# Fitting an antibody Fv to a mixed-charge site on recombination endonuclease VII

This site on an archaeal recombination endonuclease VII asks a binder to satisfy several kinds of chemistry at once. One helix presents basic side chains, another sets glutamates beside an isoleucine, and a neighbouring loop exposes backbone groups whose hydrogen bonds depend on distance and angle. An antibody Fv must displace water from these surfaces while offering each a suitable partner.

Target sequence: MVTRRKYNKEASQKYYQEHKEERKDYSRKWRKEYNKKYPEKQKQSSKNYRKNNKEKIRDHLLKRRFGITLEEYNQILENQNYCCKICERHESKFKISLAVDHDHETGKIRGLLCSKCNTTLGWYEIYKNRFDKHIKRE

Starting Fv: VH: DVQLQESGPSLVKPSQTLSLTCSVTGDSVNANRQSWIRKFPGNRLEYMGYVLNVGVINYNPSLKSRISITRDTSKNQYYLDLNSVTTEDTATYYCANDQLDYWGQGTLVTVSA VL: DIVLTQSPATLSVTPGNSVSLSCRASQSISEYLHWYQQKSHESPRLLIKYASESMSGIPSRFSGSGSGTDFTLSINSVETEDFGMYFCQQNKKSLPTFGGGTKLEIK

A model of the two together, with the target as the first chain:
Amino acid sequence: MVTRRKYNKEASQKYYQEHKEERKDYSRKWRKEYNKKYPEKQKQSSKNYRKNNKEKIRDHLLKRRFGITLEEYNQILENQNYCCKICERHESKFKISLAVDHDHETGKIRGLLCSKCNTTLGWYEIYKNRFDKHIKRE
Amino acid sequence: DVQLQESGPSLVKPSQTLSLTCSVTGDSVNANRQSWIRKFPGNRLEYMGYVLNVGVINYNPSLKSRISITRDTSKNQYYLDLNSVTTEDTATYYCANDQLDYWGQGTLVTVSA
Amino acid sequence: DIVLTQSPATLSVTPGNSVSLSCRASQSISEYLHWYQQKSHESPRLLIKYASESMSGIPSRFSGSGSGTDFTLSINSVETEDFGMYFCQQNKKSLPTFGGGTKLEIK
Repeated sequence: MVTRRKYNKEASQKYYQEHKEERKDYSRKWRKEYNKKYPEKQKQSSKNYRKNNKEKIRDHLLKRRFGITLEEYNQILENQNYCCKICERHESKFKISLAVDHDHETGKIRGLLCSKCNTTLGWYEIYKNRFDKHIKRE
Repeated sequence: DVQLQESGPSLVKPSQTLSLTCSVTGDSVNANRQSWIRKFPGNRLEYMGYVLNVGVINYNPSLKSRISITRDTSKNQYYLDLNSVTTEDTATYYCANDQLDYWGQGTLVTVSA
Repeated sequence: DIVLTQSPATLSVTPGNSVSLSCRASQSISEYLHWYQQKSHESPRLLIKYASESMSGIPSRFSGSGSGTDFTLSINSVETEDFGMYFCQQNKKSLPTFGGGTKLEIK
């Protein structure tokens, strides 16, 4: 009784594994032949996949880190005329997207900044009193 | 701790504007979003709209012509105006940050002649 | 609009038994589904975020599962304080929406 179940299970697993490899090989051959025949479709499909995946990843990160969607990020960007909130340079002047700036103690979002302004603000917030003291010297 | 408290009239006549205030008190809060949500008789919830700290506002499309959400950051207050109310707007109204799970106690507003 | 359909509308259970509540989305919302509990005369309380991530302080008998369009809230060994309304909420899009709710009541 129990031995028959164990014996059938092993046979079923072997059968499944053998058919799995056959399906994998057939699918691989078909895909290779398709890609040869339609190279432009393959190139466009890969580009669409990367764009959609990048936006999905960015949307996920924005939601988890800042509690905003990519759509909301783009609304903030539009409200800033597509410019860094501090230096007012257009986002096209930068290689990477404007960063979300937030108050580290409260988590409140203050706007979108270019990399340089974001870093400089961080330094200013840490060293404000030291900068002020230095400037007031003779 | 953060506390949210709704205030305003409990009875509003049809065709009038329902106006509610949400007062936020307590420690400085990561409240990038302040929302208005209502619960109808029969236990149905409706997300009415929200405002982000940086001024982005989104409204439920079914309410878009009648709803206004505004704020006074100096008072830590958020406001809901719902124009041209009918008896179908009778509900318990909540202000909330539902992402951080901060909710007011809710205030029942009855729309009746 | 993304419609969330909760079933059953009412679920009667004897304390100590386990239950599962269903939420189905009209289109894929990935993991962007959240579960709320609302007891009589109380504000809603977030139990599970992102389909399966329990909030701090939520009893371990509550668990969430699912992705895409089909989601489940499981309550193992229901206790008397668990009776009330349960809502699912999606935030795949910027404006969240709620399901119609499931009432969990004593059998």

All structures and outcomes here express a computational prediction of the interface, and none comes from an experiment. Binder residues are marked VH or VL, and numbering runs sequentially along each chain rather than by an antibody scheme. Each candidate is compared with the baseline, the best design up to that point.

## 1. VH p.Asn32Tyr + p.Val56Leu

With VH p.Asn32Tyr + p.Val56Leu, the Fv is expected to be a much weaker binder. In the baseline, VH Asn32 of CDR-H1 hydrogen-bonds to the backbone of target Gly107 and Ile109, while VH Val56 of CDR-H2 rests against target Gln75 and Ile76. The candidate cannot be placed reliably on the target. Both replacements are larger, which suggests crowding, but their effects cannot be separated.

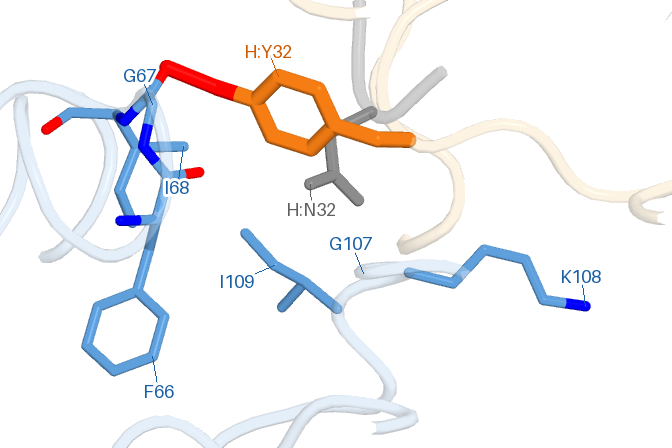
VH p.Asn32Tyr near target Gly107, Lys108 and Ile109, with the old side chain gray, the new one orange and target residues blue. In every panel, a dashed line is a polar contact in that particular model; the description keeps to bonds found in a majority of the models.

## 2. VH p.Asn32Met

VH p.Asn32Met is expected to make little difference, so the baseline stands. Methionine gives up the asparagine's hydrogen bonds and lies against target Gly67, Ile68 and Ile109, while VH Arg33 gains a hydrogen bond to the backbone of target Gly67. Nonpolar contact from a flexible, unbranched side chain may help offset the lost polar interactions.

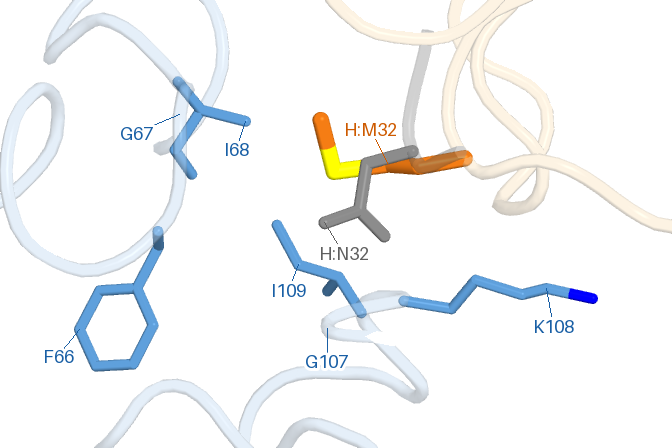
VH p.Asn32Met among target Gly67, Ile68, Gly107 and Ile109.

## 3. VH p.Tyr50Arg

The CDR-H2 edit VH p.Tyr50Arg is expected to hurt greatly. The tyrosine both touches and hydrogen-bonds to target Glu72, whereas the arginine variant has no dependable binding geometry. A cation might seem to suit a glutamate, but VH Arg33 already forms a salt bridge with this one. A second arginine may crowd positive charge together while removing a useful aromatic surface.

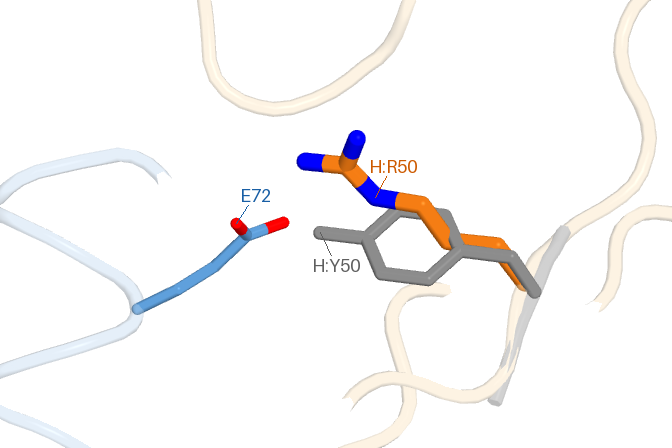
VH p.Tyr50Arg beside target Glu72, overlaid on the baseline pose.

## 4. VL p.Tyr32Phe + p.Tyr50Met

VL p.Tyr32Phe + p.Tyr50Met is superior by the score and becomes the baseline. In CDR-L1, VL Tyr32 hydrogen-bonds to target His60 and leans on target Lys63; phenylalanine loses that bond but lies against both residues. In CDR-L2, VL Met50 meets target Arg64 as the tyrosine does.

Elsewhere, VH Arg33 gains a hydrogen bond to the backbone of target Gly67, and VL Lys92 comes close to the similarly charged target Lys63. A plain ring may suit the flank of this basic helix, although neither edit can be credited alone.

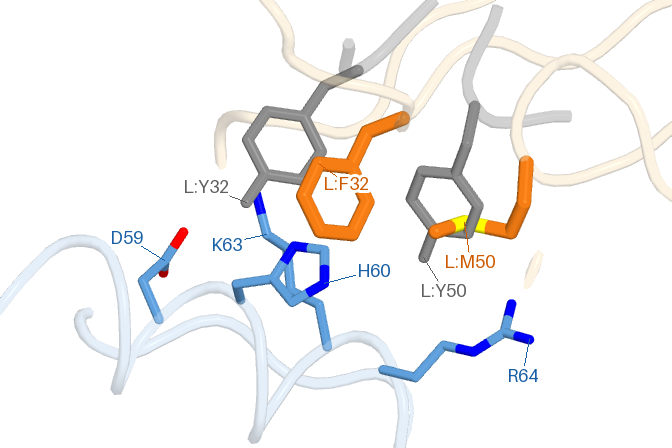
VL p.Tyr32Phe + p.Tyr50Met with target Asp59, His60, Lys63 and Arg64.

## 5. VH p.Asn32Val + VL p.Met50Tyr

A far weaker binder is expected from VH p.Asn32Val + VL p.Met50Tyr. The baseline uses these positions to hold the target loop around Gly107 and to touch target Arg64, but the candidate's placement is too uncertain to assign contacts. Since the starting Fv accommodates VL Tyr50, suspicion falls on the valine, whose side chain has neither asparagine's hydrogen bonding nor methionine's reach.

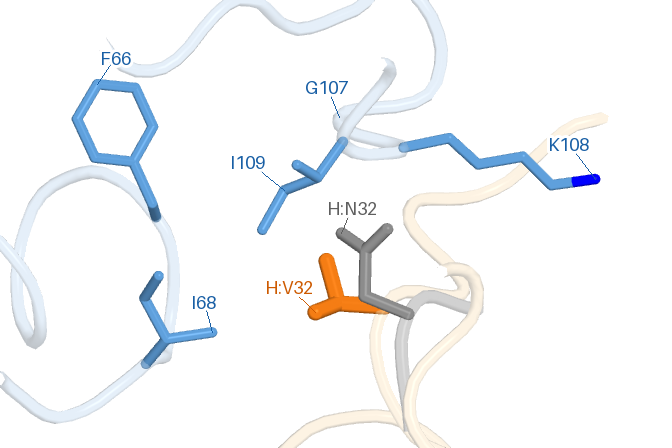
VH p.Asn32Val near target Ile68, Gly107, Lys108 and Ile109.

## 6. VH p.Asn32Ile + p.Tyr50Phe

By the score, VH p.Asn32Ile + p.Tyr50Phe is inferior to the baseline. VH Ile32 still touches target Gly107 and Ile109, and VH Phe50 still touches target Glu72, but neither keeps its predecessor's hydrogen bonding. The change also reaches the other chain: VL Ser94 trades its bonds to target Thr69 and Glu71 for one to target Glu72, and VL Glu31 loses a hydrogen bond to target His60. Nonpolar contact apparently fails to repay the combined polar losses.

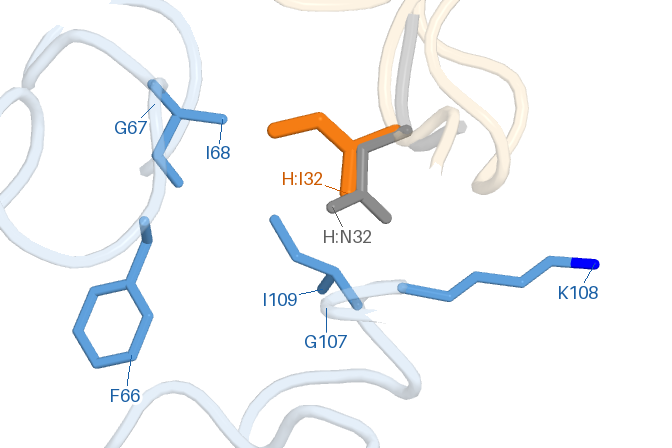
VH p.Asn32Ile with target Gly67, Ile68, Gly107 and Ile109.

## 7. VH p.Arg33Thr + VL p.Ser94Glu

Together, VH p.Arg33Thr + VL p.Ser94Glu are expected to hurt severely. In the baseline, VH Arg33 pairs with target Glu72 and bonds to the backbone of target Gly67, while VL Ser94 of CDR-L3 hydrogen-bonds to target Thr69 and Glu71. No trustworthy complex emerges for the candidate. Removing a cation and adding an anion beside the same acidic patch plausibly turns attraction into repulsion.

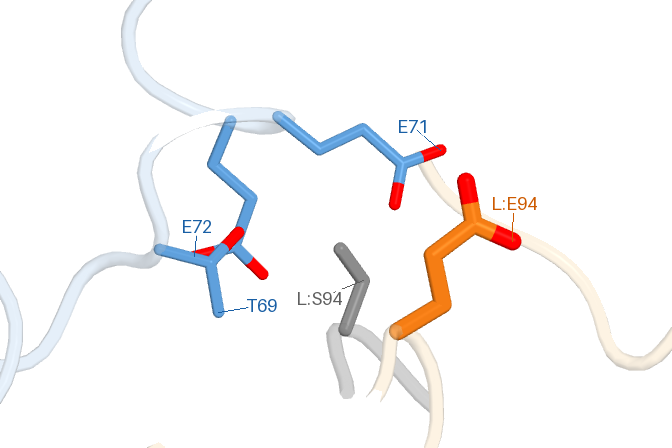
VL p.Ser94Glu, superimposed on the baseline pose, with target Thr69, Glu71 and Glu72.

## 8. VH p.Gly55Ala

VH p.Gly55Ala is far inferior by the score. This CDR-H2 glycine only grazes target Asn79, yet an added methyl group leaves the binding mode unresolved. So slight a contact does not explain the result. Glycine can adopt backbone angles unfavourable to other residues, and the loop may depend on that freedom.

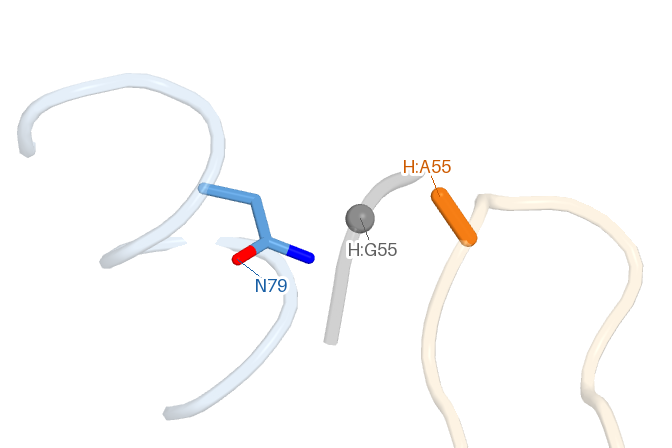
VH p.Gly55Ala beside target Asn79.

## 9. VL p.Leu95Ile

VL p.Leu95Ile is expected to help, and it is carried forward. Neither isomer makes lasting contact with the target from this CDR-L3 position. Elsewhere, VL Glu31 gains a salt bridge to target Arg64, and VH Leu52 loses contact with target Glu72. The benefit is presumably indirect, perhaps because moving the side chain's branch point adjusts how the binding loops sit.

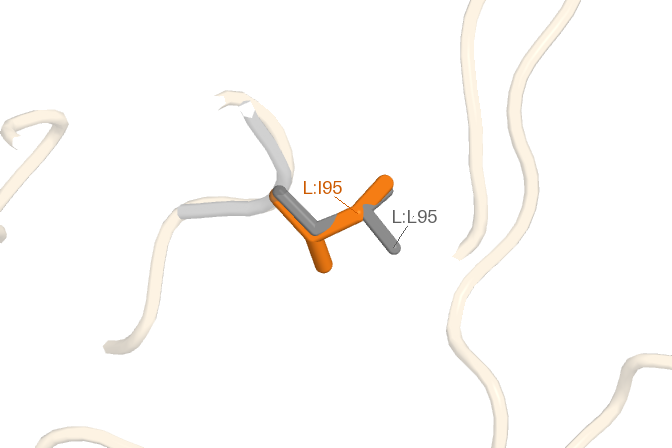
VL p.Leu95Ile, with no target residue near enough to be drawn.

## 10. VH p.Asn32Val + VL p.Phe32Tyr

The candidate carrying VH p.Asn32Val + VL p.Phe32Tyr is expected to be a much weaker binder. VH Val32 touches target Ile109 but lacks the asparagine's bonds to the loop backbone. VL Tyr32 recovers its hydrogen bond to target His60 while giving up the phenylalanine's packing with target His60 and Arg64.

Hydrogen bonds from VL Glu31 to target His60 and from VH Gln99 to target Gly67 also vanish, as does contact between VH Val54 and target Arg110. Valine at VH position 32 again accompanies a large setback, though again with a second edit.

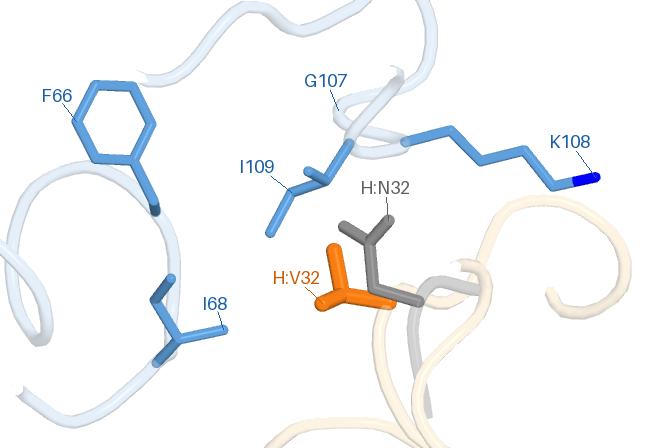
VH p.Asn32Val alongside target Phe66, Ile68, Gly107 and Ile109.

## 11. VH p.Val56Gln

On its own, VH p.Val56Gln is expected to hurt badly. Valine sits against target Gln75 and Ile76, whereas the glutamine variant finds no convincing placement. Together with the leucine in candidate 1, this suggests that the helix surface here suits a compact nonpolar side chain.

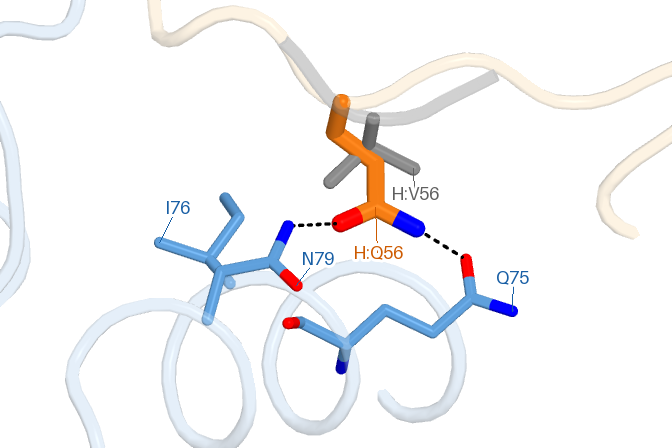
VH p.Val56Gln facing target Gln75, Ile76 and Asn79.

## 12. VL p.Met50Tyr + p.Lys92Asp

VL p.Met50Tyr + p.Lys92Asp is expected to give a stronger binder, and both edits enter the baseline. The restored VL Tyr50 contacts target Arg64, as methionine does. In CDR-L3, VL Asp92 keeps the backbone hydrogen bond to target Lys63 and adds a salt bridge with it, although it lies near the negatively charged target Asp59. Exchanging repulsion for attraction at target Lys63 is the likeliest explanation, but the charge reversal is not tested alone.

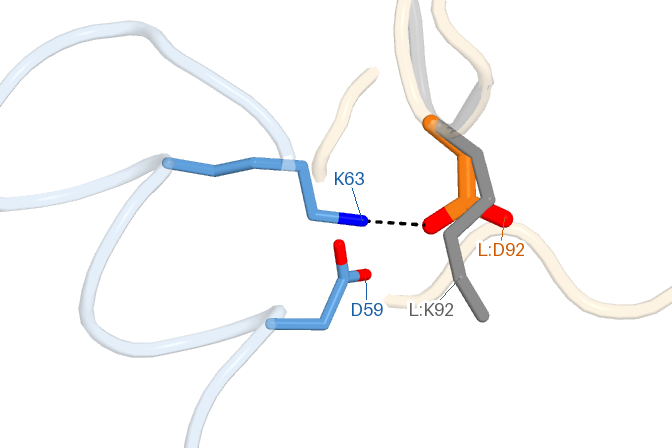
VL p.Lys92Asp with target Asp59 and Lys63.

## 13. VH p.Asn53Gln

With VH p.Asn53Gln, the design is greatly inferior by the score. Both amides touch target Lys108 from CDR-H2, but only asparagine hydrogen-bonds to the backbone of target Ile109. A new contact between VH Leu52 and target Ile76 does not compensate. The extra methylene probably carries the amide out of register with its backbone partner.

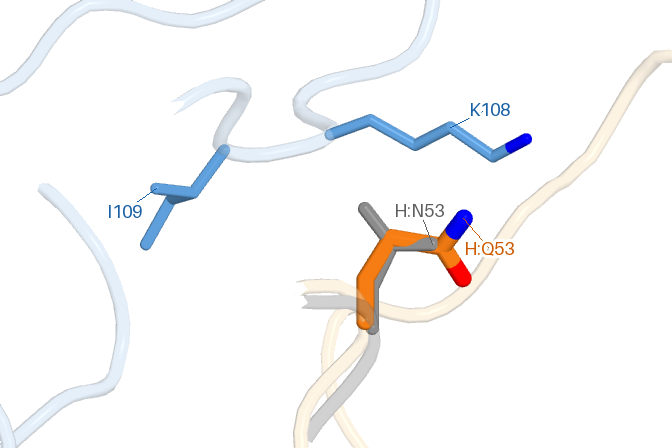
VH p.Asn53Gln next to target Lys108 and Ile109.

## 14. VL p.Asp92Glu

VL p.Asp92Glu is about level with the baseline by the score, so aspartate stays. Glutamate preserves the salt bridge and backbone hydrogen bond to target Lys63, along with the proximity to target Asp59. Side-chain length seems to matter little here, perhaps because a flexible lysine can follow either carboxylate.

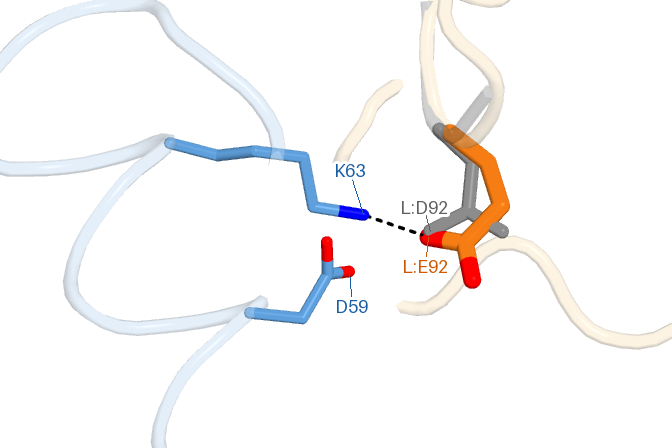
VL p.Asp92Glu near target Asp59 and Lys63.

## 15. VL p.Glu31Ala

A much weaker binder is expected from VL p.Glu31Ala. This CDR-L1 glutamate lies against target His60, hydrogen-bonds to it and forms a salt bridge with target Arg64. Alanine maintains no contact with the target, which suggests that the carboxylate is an important anchor on the basic helix.

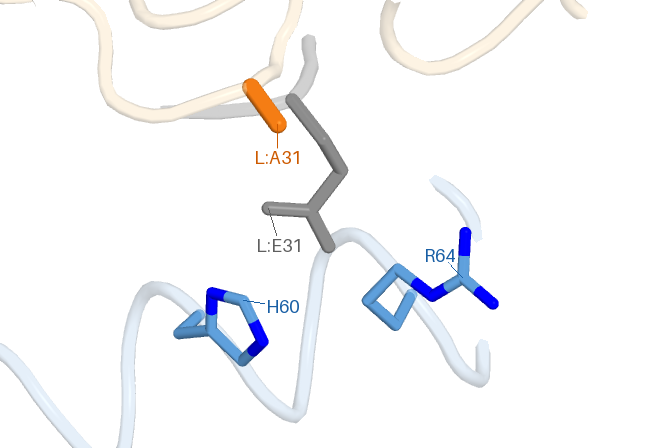
VL p.Glu31Ala with target His60 and Arg64.

## The resulting design and the preferences of the site

The best design overall is candidate 12, which is expected to be a far stronger binder than the starting Fv and has a confidently predicted interface. Its net edits are VL p.Tyr32Phe + p.Lys92Asp + p.Leu95Ile, since VL position 50 returns to tyrosine.

Final Fv: VH: DVQLQESGPSLVKPSQTLSLTCSVTGDSVNANRQSWIRKFPGNRLEYMGYVLNVGVINYNPSLKSRISITRDTSKNQYYLDLNSVTTEDTATYYCANDQLDYWGQGTLVTVSA VL: DIVLTQSPATLSVTPGNSVSLSCRASQSISEFLHWYQQKSHESPRLLIKYASESMSGIPSRFSGSGSGTDFTLSINSVETEDFGMYFCQQNDKSIPTFGGGTKLEIK

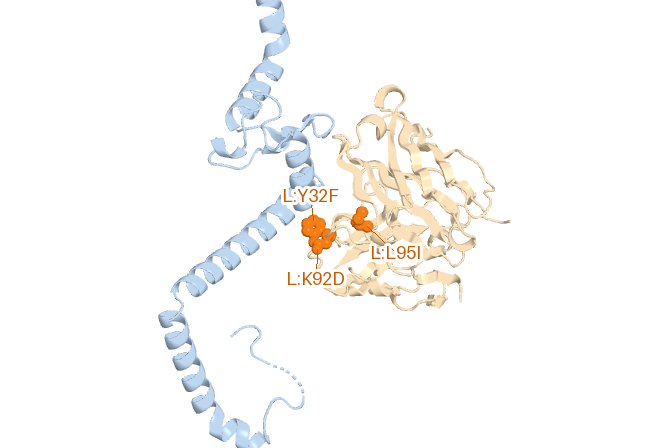
The final complex, with the target pale blue, the binder pale orange and side chains that differ from the start as orange spheres.

Against the target's basic helix, the predictions favor acidic side chains interspersed with rings. VL Glu31 and VL Glu53 pair with target Arg64, and either acid at VL position 92 pairs with target Lys63. VL Phe32 and VL Tyr50 supply the packing, although both positions are varied only alongside other edits. Away from direct contact, isoleucine is preferred to leucine at VL position 95.

Around target Thr69, Glu71 and Glu72, the favored partners are the cation of VH Arg33 and the hydroxyls of VH Tyr50 and VL Ser94. The exposed target backbone at Gly107 and Ile109 suits the short amides of VH Asn32 and VH Asn53, with methionine a comparable alternative at VH position 32. Near target Ile76, the predictions favor keeping the small residues VH Val54, Gly55 and Val56.

They argue against lengthening VH Asn53, enlarging VH Gly55 or VH Val56, putting arginine at VH position 50 and removing the carboxylate of VL Glu31. On the less direct evidence of paired edits, they also disfavor β-branched or aromatic side chains at VH position 32 and a more negative surface opposite the target's glutamates.